# A nanobody against a bacterial nucleotidyltransferase domain

The starting design was a 117-residue nanobody set against a bacterial polymerase beta nucleotidyltransferase domain-containing protein. Its CDR1 and CDR3 faced a helix near the start of the target chain, while CDR2 reached across to neighboring loops.

Target: MNNQVRDRRREKFLNILQVNGVGLAYFLGSQKELGPARLRGETVEGKPDSDLDLGVVLLEHPLDYWEGQKLRQRLEEALAPLFAPLRLHLLLLEEENAHVQYAAIRGLQAYAVNEDFARRYRRRVLTLYGDWHSWWP

Starting nanobody: QVQLQESGGGLVQPGGSLRLSCAASGFTIRNAVMRWYRQAPGEEREFVAFIVPRNDYTNYADSVKGRFTISRDNGKNTLYLQMNSLKPEDTAVYFCVAFFENLEESWGQGTQVTVSS

Predicted starting complex, target first:
């Protein structure tokens, strides 16, 4: 009957992102390579004192700070089981400084709603990072 | 009760076109992630296209990009897949799938598309 590929972690990952209005996601930080490995179902060993960092960009960023924080927490809680035993740290990238956002676009792209969305965000980050750099000689 | 009913499959010559429909009931199609998957004999199920809830953002597998178009008609509560420039490699059973906020999913029964001379 139904061919059971129900342990497809990547599809669960994508479903959670898409139903919650995420447009783009990156793994970043020192353990970024473990993100895709967990999504493939591989057993991984993380460093005890490090998180797996996942940065997301929303299709429509909430104007209300508290709504953003509630969404961040809901997303982190919903996604965390997919990455156990790694501890997931979810970031709303548009609320982070230019260095973090730049680190994200240089990280591993895990999801994009489409490539035009990803390209527009990348261009925005490069502009922000360039302006920041101008301030700090 | 959530139901998805695909239609529009059939036999078509290479280079031809088909439009698949997926009539939805028991939920509002605009509020779900809607996807098309396909499965060829002896192969694993393959992602084809998706459209996200409430926005009109879409995405496609590389193998169909530029040839296939996913869309929805909220008034008819129906998802579509317009398939142009069909190739023998597109031969498969095509499934309509809905994914919801509570992470439940609902699958249609599938409709056969055969591209052959």
């Amino acid at each position: 009957m139904n061919n059971q590929v129900r342990d497809r972690r990547r599809e669960k990952f994508l479903n959670i992102l898409q139903v919650n209005g995420v447009g783009l996601a990156y793994f970043l930080g020192s353990q970024k390579e473990l993100g895709p490995a967990r999504l493939r179902g591989e057993t991984v060993e993380g460093k005890p004192d490090s998180d797996l960092d996942l940065g997301v960009v929303l299709l429509e960023h909430p104007l209300d700070y508290w709504e953003g924080q509630k969404l961040r927490q809901r997303l982190e809680e919903a996604l965390a089981p997919l990455f156990a035993p790694l501890r997931l740290h979810l970031l709303l990238l548009e609320e982070e400084n230019a260095h973090v956002q730049y680190a994200a676009i240089r990280g591993l792209q895990a999801y994009a709603v489409n490539e035009d969305f990803a390209r527009r965000y990348r261009r925005r980050v490069l502009t922000l990072y360039g302006d920041w750099h101008s301030w700090w000689p | 009760q959530v139901q998805l009913q695909e239609s529009g499959g059939g036999l078509v010559q290479p280079g031809g076109s088909l439009r698949l429909s997926c009539a939805a009931s028991g939920f509002t199609i605009r509020n779900a992630v809607m996807r098309w998957y396909r499965q060829a004999p002896g192969e694993e199920r393959e992602f084809v296209a998706f459209i996200v809830p409430r926005n009109d953002y879409t995405n496609y597998a590389d193998s169909v990009k530029g040839r296939f178009t996913i869309s929805r008609d909220n008034g008819k509560n129906t998802l579509y897949l317009q398939m142009n420039s069909l190739k023998p490699e597109d031969t498969a059973v095509y499934f309509c799938v809905a994914f919801f906020e509570n992470l439940e999913e609902s699958w249609g029964q599938g409709t056969q598309v055969t591209v052959s001379s």

Residues are numbered sequentially along each chain, not by an antibody scheme. Along the helix, binder Val33 lay against target Gln18 and Val19, binder Arg35 hydrogen-bonded to target Asn15 and Gln18, and framework Tyr37 to target Glu11. CDR2 gathered around target Val113.

Every structure and every effect on binding here was computed, not measured. Each trial modified the best design up to that point, called the parent.

## Around target Val113 and Val19

The first trial was V52I, in CDR2, where the valine rested against target Val113. Predicted binding was weaker, and the nanobody could not be placed with confidence. There may have been no room for an extra carbon.

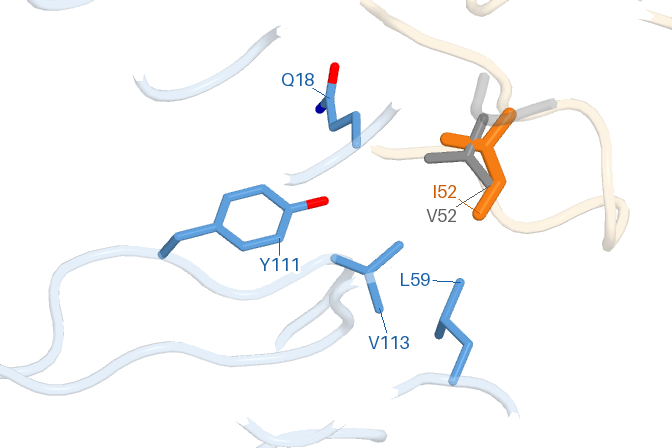
V52I near target Gln18, Leu59, Tyr111 and Val113, with the old side chain gray, the new one orange and target residues blue. Here and below, any dashes link polar atoms that lie close in one sampled model; a bond that most other predictions lack is treated as absent in the text.

Next came F50V with E101R. Binder Phe50 lay across target Gln18 and Val113, while Glu101 only grazed target Val19. The pair was computed to be unfavorable and gave no reliable structure. Either the lost ring or the reversed charge could have been responsible.

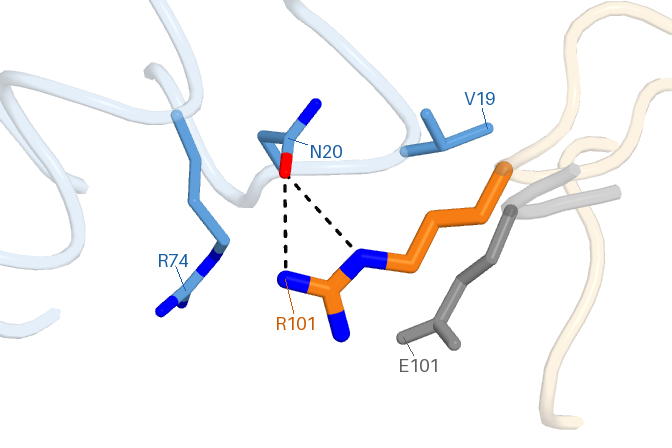
E101R near target Val19, Asn20 and Arg74.

V33L lengthened the CDR1 side chain lying against target Gln18 and Val19. Predicted binding was essentially unchanged, so the starting design remained the parent. Leucine met the same residues, suggesting that its extra bulk was tolerated but found little to do.

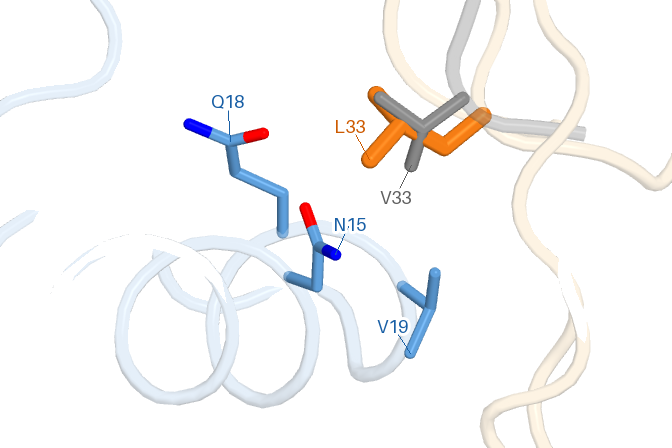
V33L near target Asn15, Gln18 and Val19.

## CDR3 along the helix

L103Y replaced a CDR3 leucine that touched only target Ile16. The modelled interface improved, and this design became the parent. Tyrosine kept that contact, reached target Val19 and Ala78, and hydrogen-bonded to target Asn20. In this setting, a broad ring with a polar tip seemed to suit a nonpolar patch bordered by an amide.

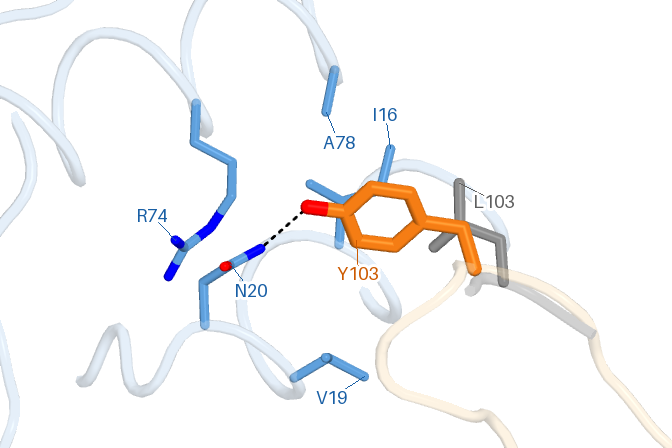
L103Y near target Ile16, Val19, Asn20, Arg74 and Ala78.

F99I exchanged the ring resting on target Asn15 for a branched aliphatic group. The result was a predicted gain, and the swap was carried forward. Ile99 still touched Asn15, and binder Glu105 now hydrogen-bonded to that same target residue. The smaller side chain perhaps let CDR3 settle more comfortably against the helix.

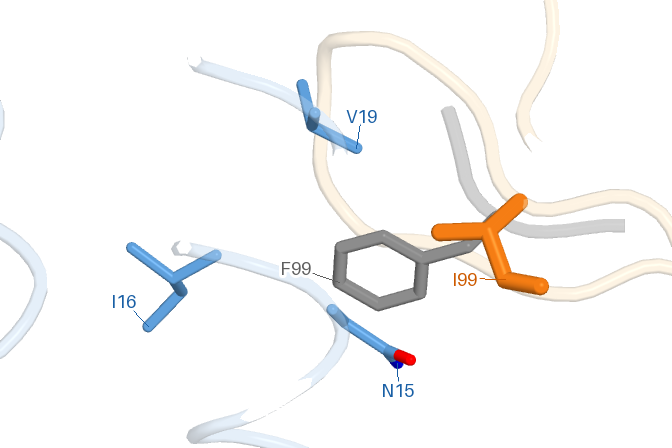
F99I near target Asn15, Ile16 and Val19.

## The Val113 backbone and the helix face

Binder Asn59 hydrogen-bonded to the backbone of target Val113 and nestled against Val113 and Asn114. Swapping it with N59F made a poorer predicted binder. The ring touched target Leu59, Val113, Asn114 and Phe117, but the hydrogen bond was gone, the nanobody shifted, and binder Tyr57 lost contact with Val113 and Phe117. The new bulk appeared to come at its neighbor's expense.

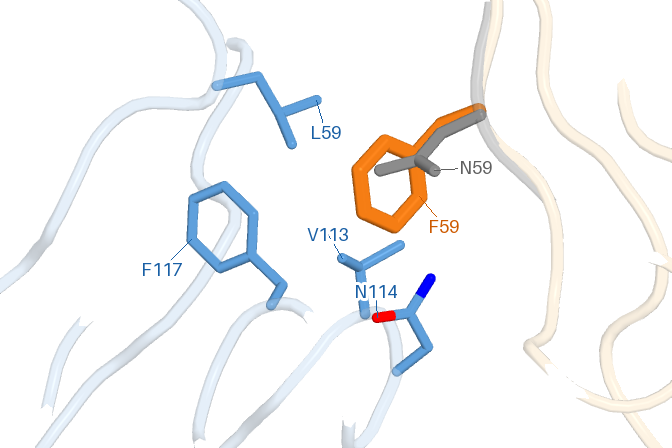
N59F near target Leu59, Val113, Asn114 and Phe117, with the old binder laid onto the new pose.

The following trial combined N59I, at that same backbone contact, with E105R. Binder Glu105 formed a salt bridge with target Arg8 and a hydrogen bond to Asn15, though it also sat near the like charge of target Glu11. Predicted binding was far weaker, with no dependable placement. Isoleucine has no side-chain hydrogen bond to offer, and arginine might have repelled Arg8, but the two effects could not be separated.

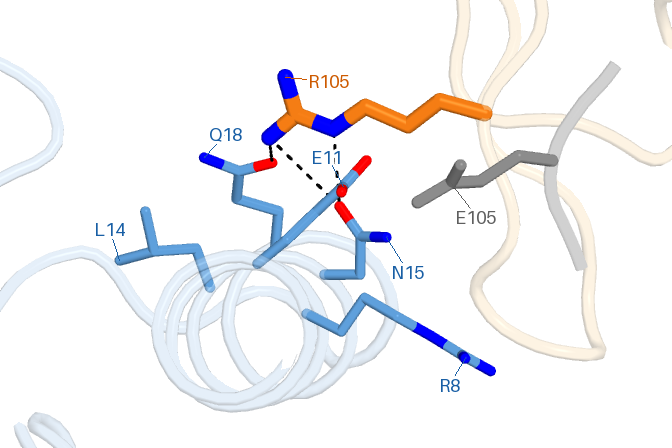
E105R near target Arg8, Glu11, Leu14, Asn15 and Gln18.

V33N put an amide where valine met target Gln18 and Val19. This brought a large predicted loss and left the binding arrangement uncertain. Since leucine had been tolerated, the position probably needed a nonpolar side chain: burying an amide is costly unless it finds hydrogen-bond partners.

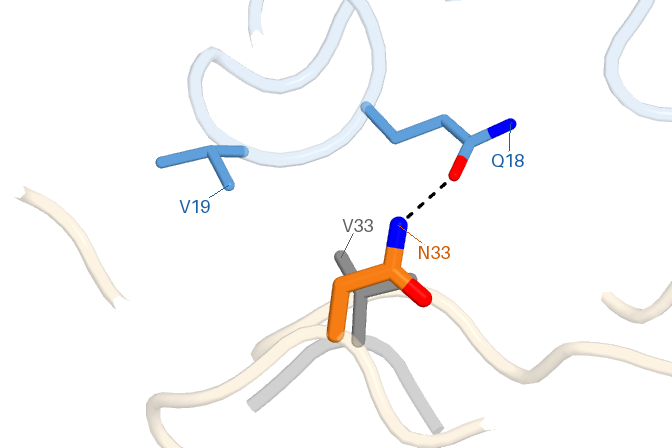
V33N near target Gln18 and Val19.

Y103H changed the ring that covered target Ile16, Val19 and Ala78 and bonded to Asn20. The modelled interface deteriorated. Histidine retained only Ile16, although binder Ile99 picked up target Val19. A smaller, more polar ring was probably a poor cover for this patch.

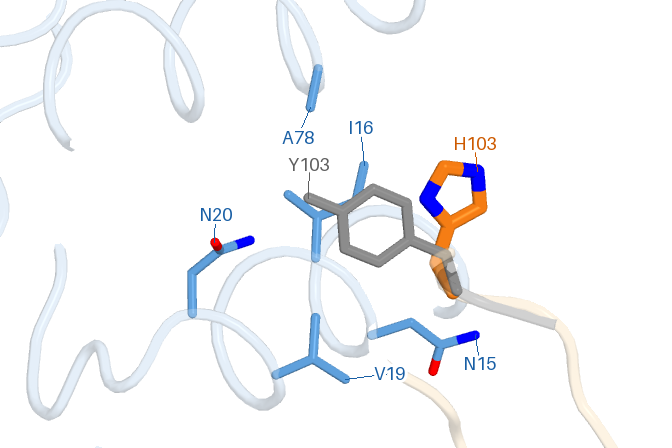
Y103H near target Asn15, Ile16, Val19, Asn20 and Ala78.

N59T revisited the asparagine anchored to the backbone of target Val113. It was computed to be unfavorable. Threonine kept the hydrogen bond but lost the snug contact with Val113 and Asn114, while binder Tyr57 gained target Asn114 and Ile99 gained target Val19. The bond alone was apparently not enough, and asparagine's shape seemed to matter too.

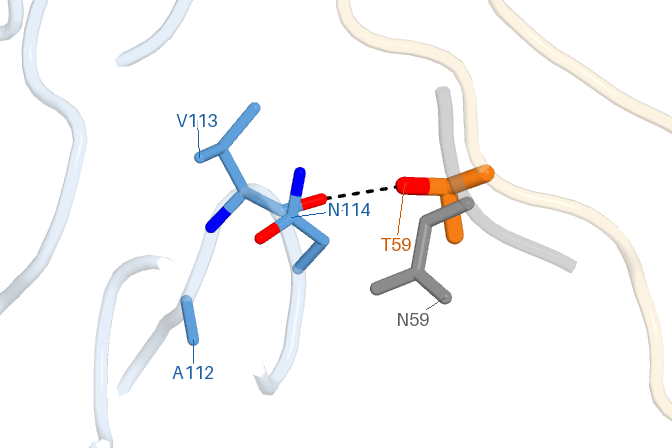
N59T near target Ala112, Val113 and Asn114.

## CDR2 beside target Leu59 and Phe117

Y57F removed the hydroxyl from a binder ring lying against target Leu59, Val113 and Phe117. Predicted binding held steady, and the parent kept its tyrosine. Phenylalanine made the same contacts, so the ring probably did the work on this hydrophobic surface.

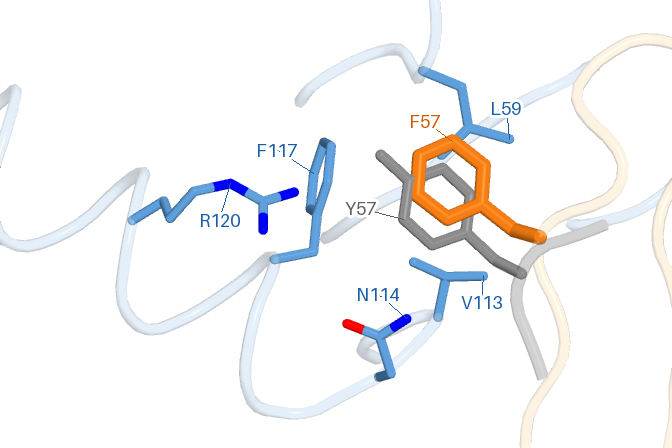
Y57F near target Leu59, Val113, Asn114, Phe117 and Arg120.

Y57W enlarged that same ring, and was paired with Y103F at the tyrosine spanning target Ile16, Val19, Ala78 and Asn20. Together they gave a predicted loss. Trp57 added target Asn114, binder Thr58 gained a backbone hydrogen bond to it, and Ile99 reached target Val19. Phe103 kept the nonpolar contacts but lost the bond to Asn20. That missing bond or the tryptophan's bulk might explain the result, but neither swap was tested alone.

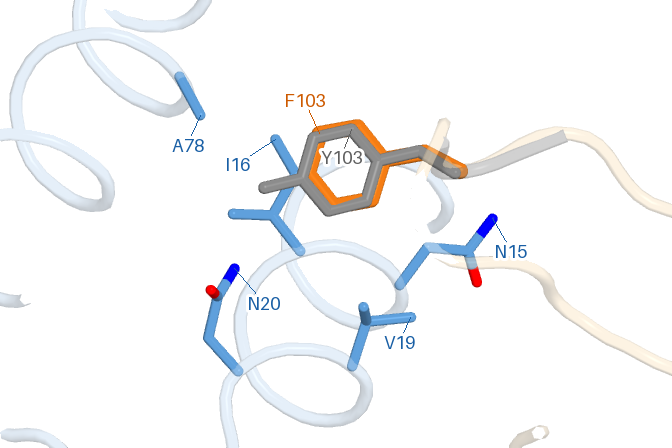
Y103F near target Asn15, Ile16, Val19, Asn20 and Ala78.

T58K placed a positive charge where binder Thr58 just brushed target Val113 and Asn114. It made no real difference to predicted binding and was not kept. Lysine stayed equally peripheral, likely leaving its charge in solvent.

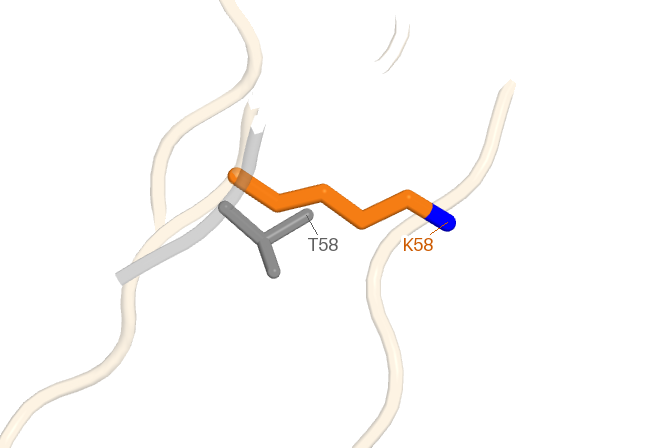
T58K, with no target residue close enough to be drawn.

N55T was tried with F100L. In the parent, binder Asn55 hydrogen-bonded to target Glu60, and Phe100 skimmed target Val19. Predicted binding was stronger, and both swaps entered the parent. Thr55 only brushed target Leu59 and Glu60, and Leu100 remained marginal. Elsewhere, binder Ile99 gained target Val19 and Glu104 formed a salt bridge with target Lys12, while Glu105 lost its bond to target Asn15. A resettling of CDR3 may have helped, though neither swap could be credited individually.

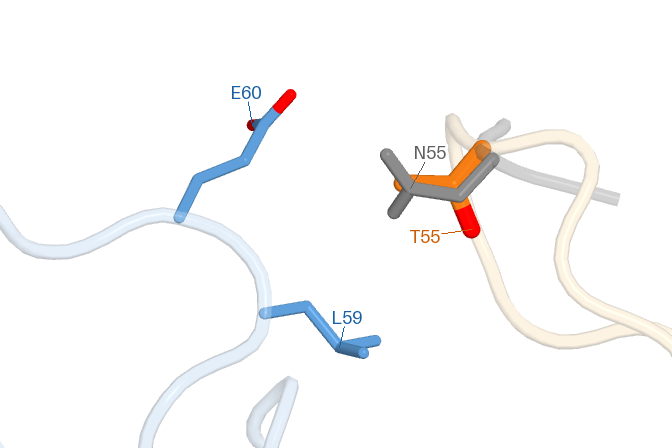
N55T near target Leu59 and Glu60.

## CDR3 beside target Lys12 and Asn15

By now binder Tyr103 touched target Lys12, Asn15, Ile16, Val19 and Ala78, with a backbone hydrogen bond to Asn15 and another bond to Asn20. Y103L restored the original leucine. The design was a comparable predicted binder, and tyrosine stayed. Leucine touched only Asn15, Ile16 and Val19, and the Glu104 salt bridge disappeared. However, binder Phe50 gained target Gln18, Val52 gained target Val113, and Thr58 made a backbone bond to target Asn114. These may have compensated, suggesting that tyrosine's earlier advantage depended on its surroundings.

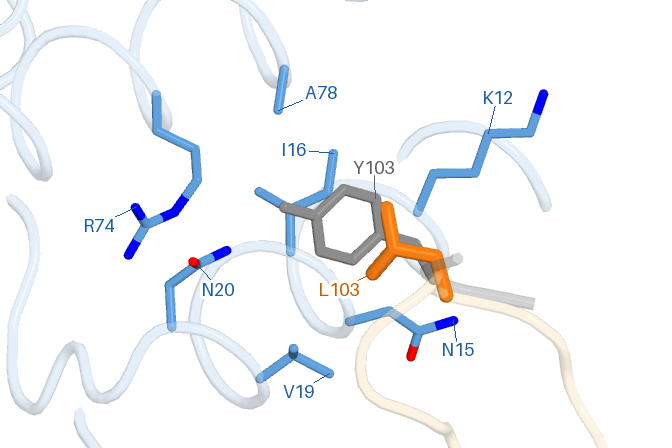
Y103L near target Lys12, Asn15, Ile16, Val19, Asn20, Arg74 and Ala78.

Y103R replaced the same widely connected tyrosine with a charged chain. The modelled interface deteriorated sharply. Arginine held only target Ile16, and the Glu104 salt bridge was lost, although CDR2 made the same gains as with leucine. A positive charge was probably ill suited to a nonpolar patch near target Lys12 and Arg74.

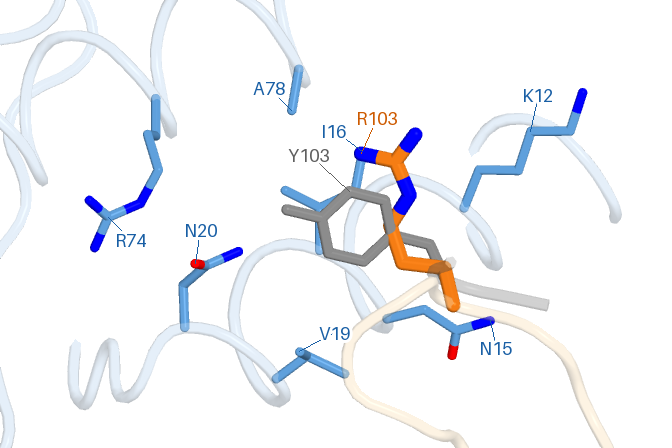
Y103R near target Lys12, Asn15, Ile16, Val19, Asn20, Arg74 and Ala78.

T58V was combined with E105S. Binder Thr58 hardly met target Val113 and Asn114, while Glu105 sat near the like charge of target Glu11. Predicted binding stayed about level, and the parent was retained. Val58 remained on the fringe, and Ser105 hydrogen-bonded to target Glu11 and Asn15. The contacts did not explain why that apparently better match brought no gain.

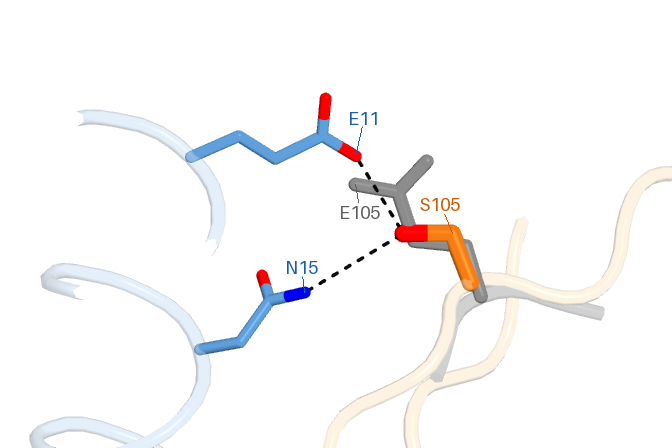
E105S near target Glu11 and Asn15.

## The whole interface

The best design carried N55T, F99I, F100L and L103Y. It was a far better predicted binder than the start, with a confidently modelled interface.

Final nanobody: QVQLQESGGGLVQPGGSLRLSCAASGFTIRNAVMRWYRQAPGEEREFVAFIVPRTDYTNYADSVKGRFTISRDNGKNTLYLQMNSLKPEDTAVYFCVAILENYEESWGQGTQVTVSS

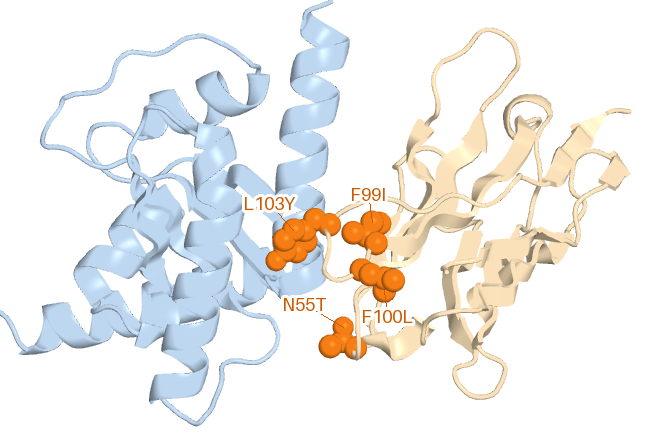
The final complex, with the target pale blue, the binder pale orange and side chains that differ from the start as orange spheres.

Along the target helix, the predictions favored nonpolar cover for Ile16 and Val19. That meant valine or leucine at binder position 33, isoleucine over phenylalanine at 99, and tyrosine at 103, where leucine did as well in the final setting. Binder Arg35 and Glu104 supplied polar links to target Asn15, Gln18 and Lys12, though neither was varied.

Around target Val113, they favored asparagine at binder position 59 for its backbone bond and close fit, tyrosine or phenylalanine at 57, and valine over isoleucine at 52. Phe50 also sat here but was never changed alone, and position 58 appeared tolerant. The swaps to avoid, by these predictions, were asparagine at 33, histidine and especially arginine at 103, and every tested replacement of binder Asn59.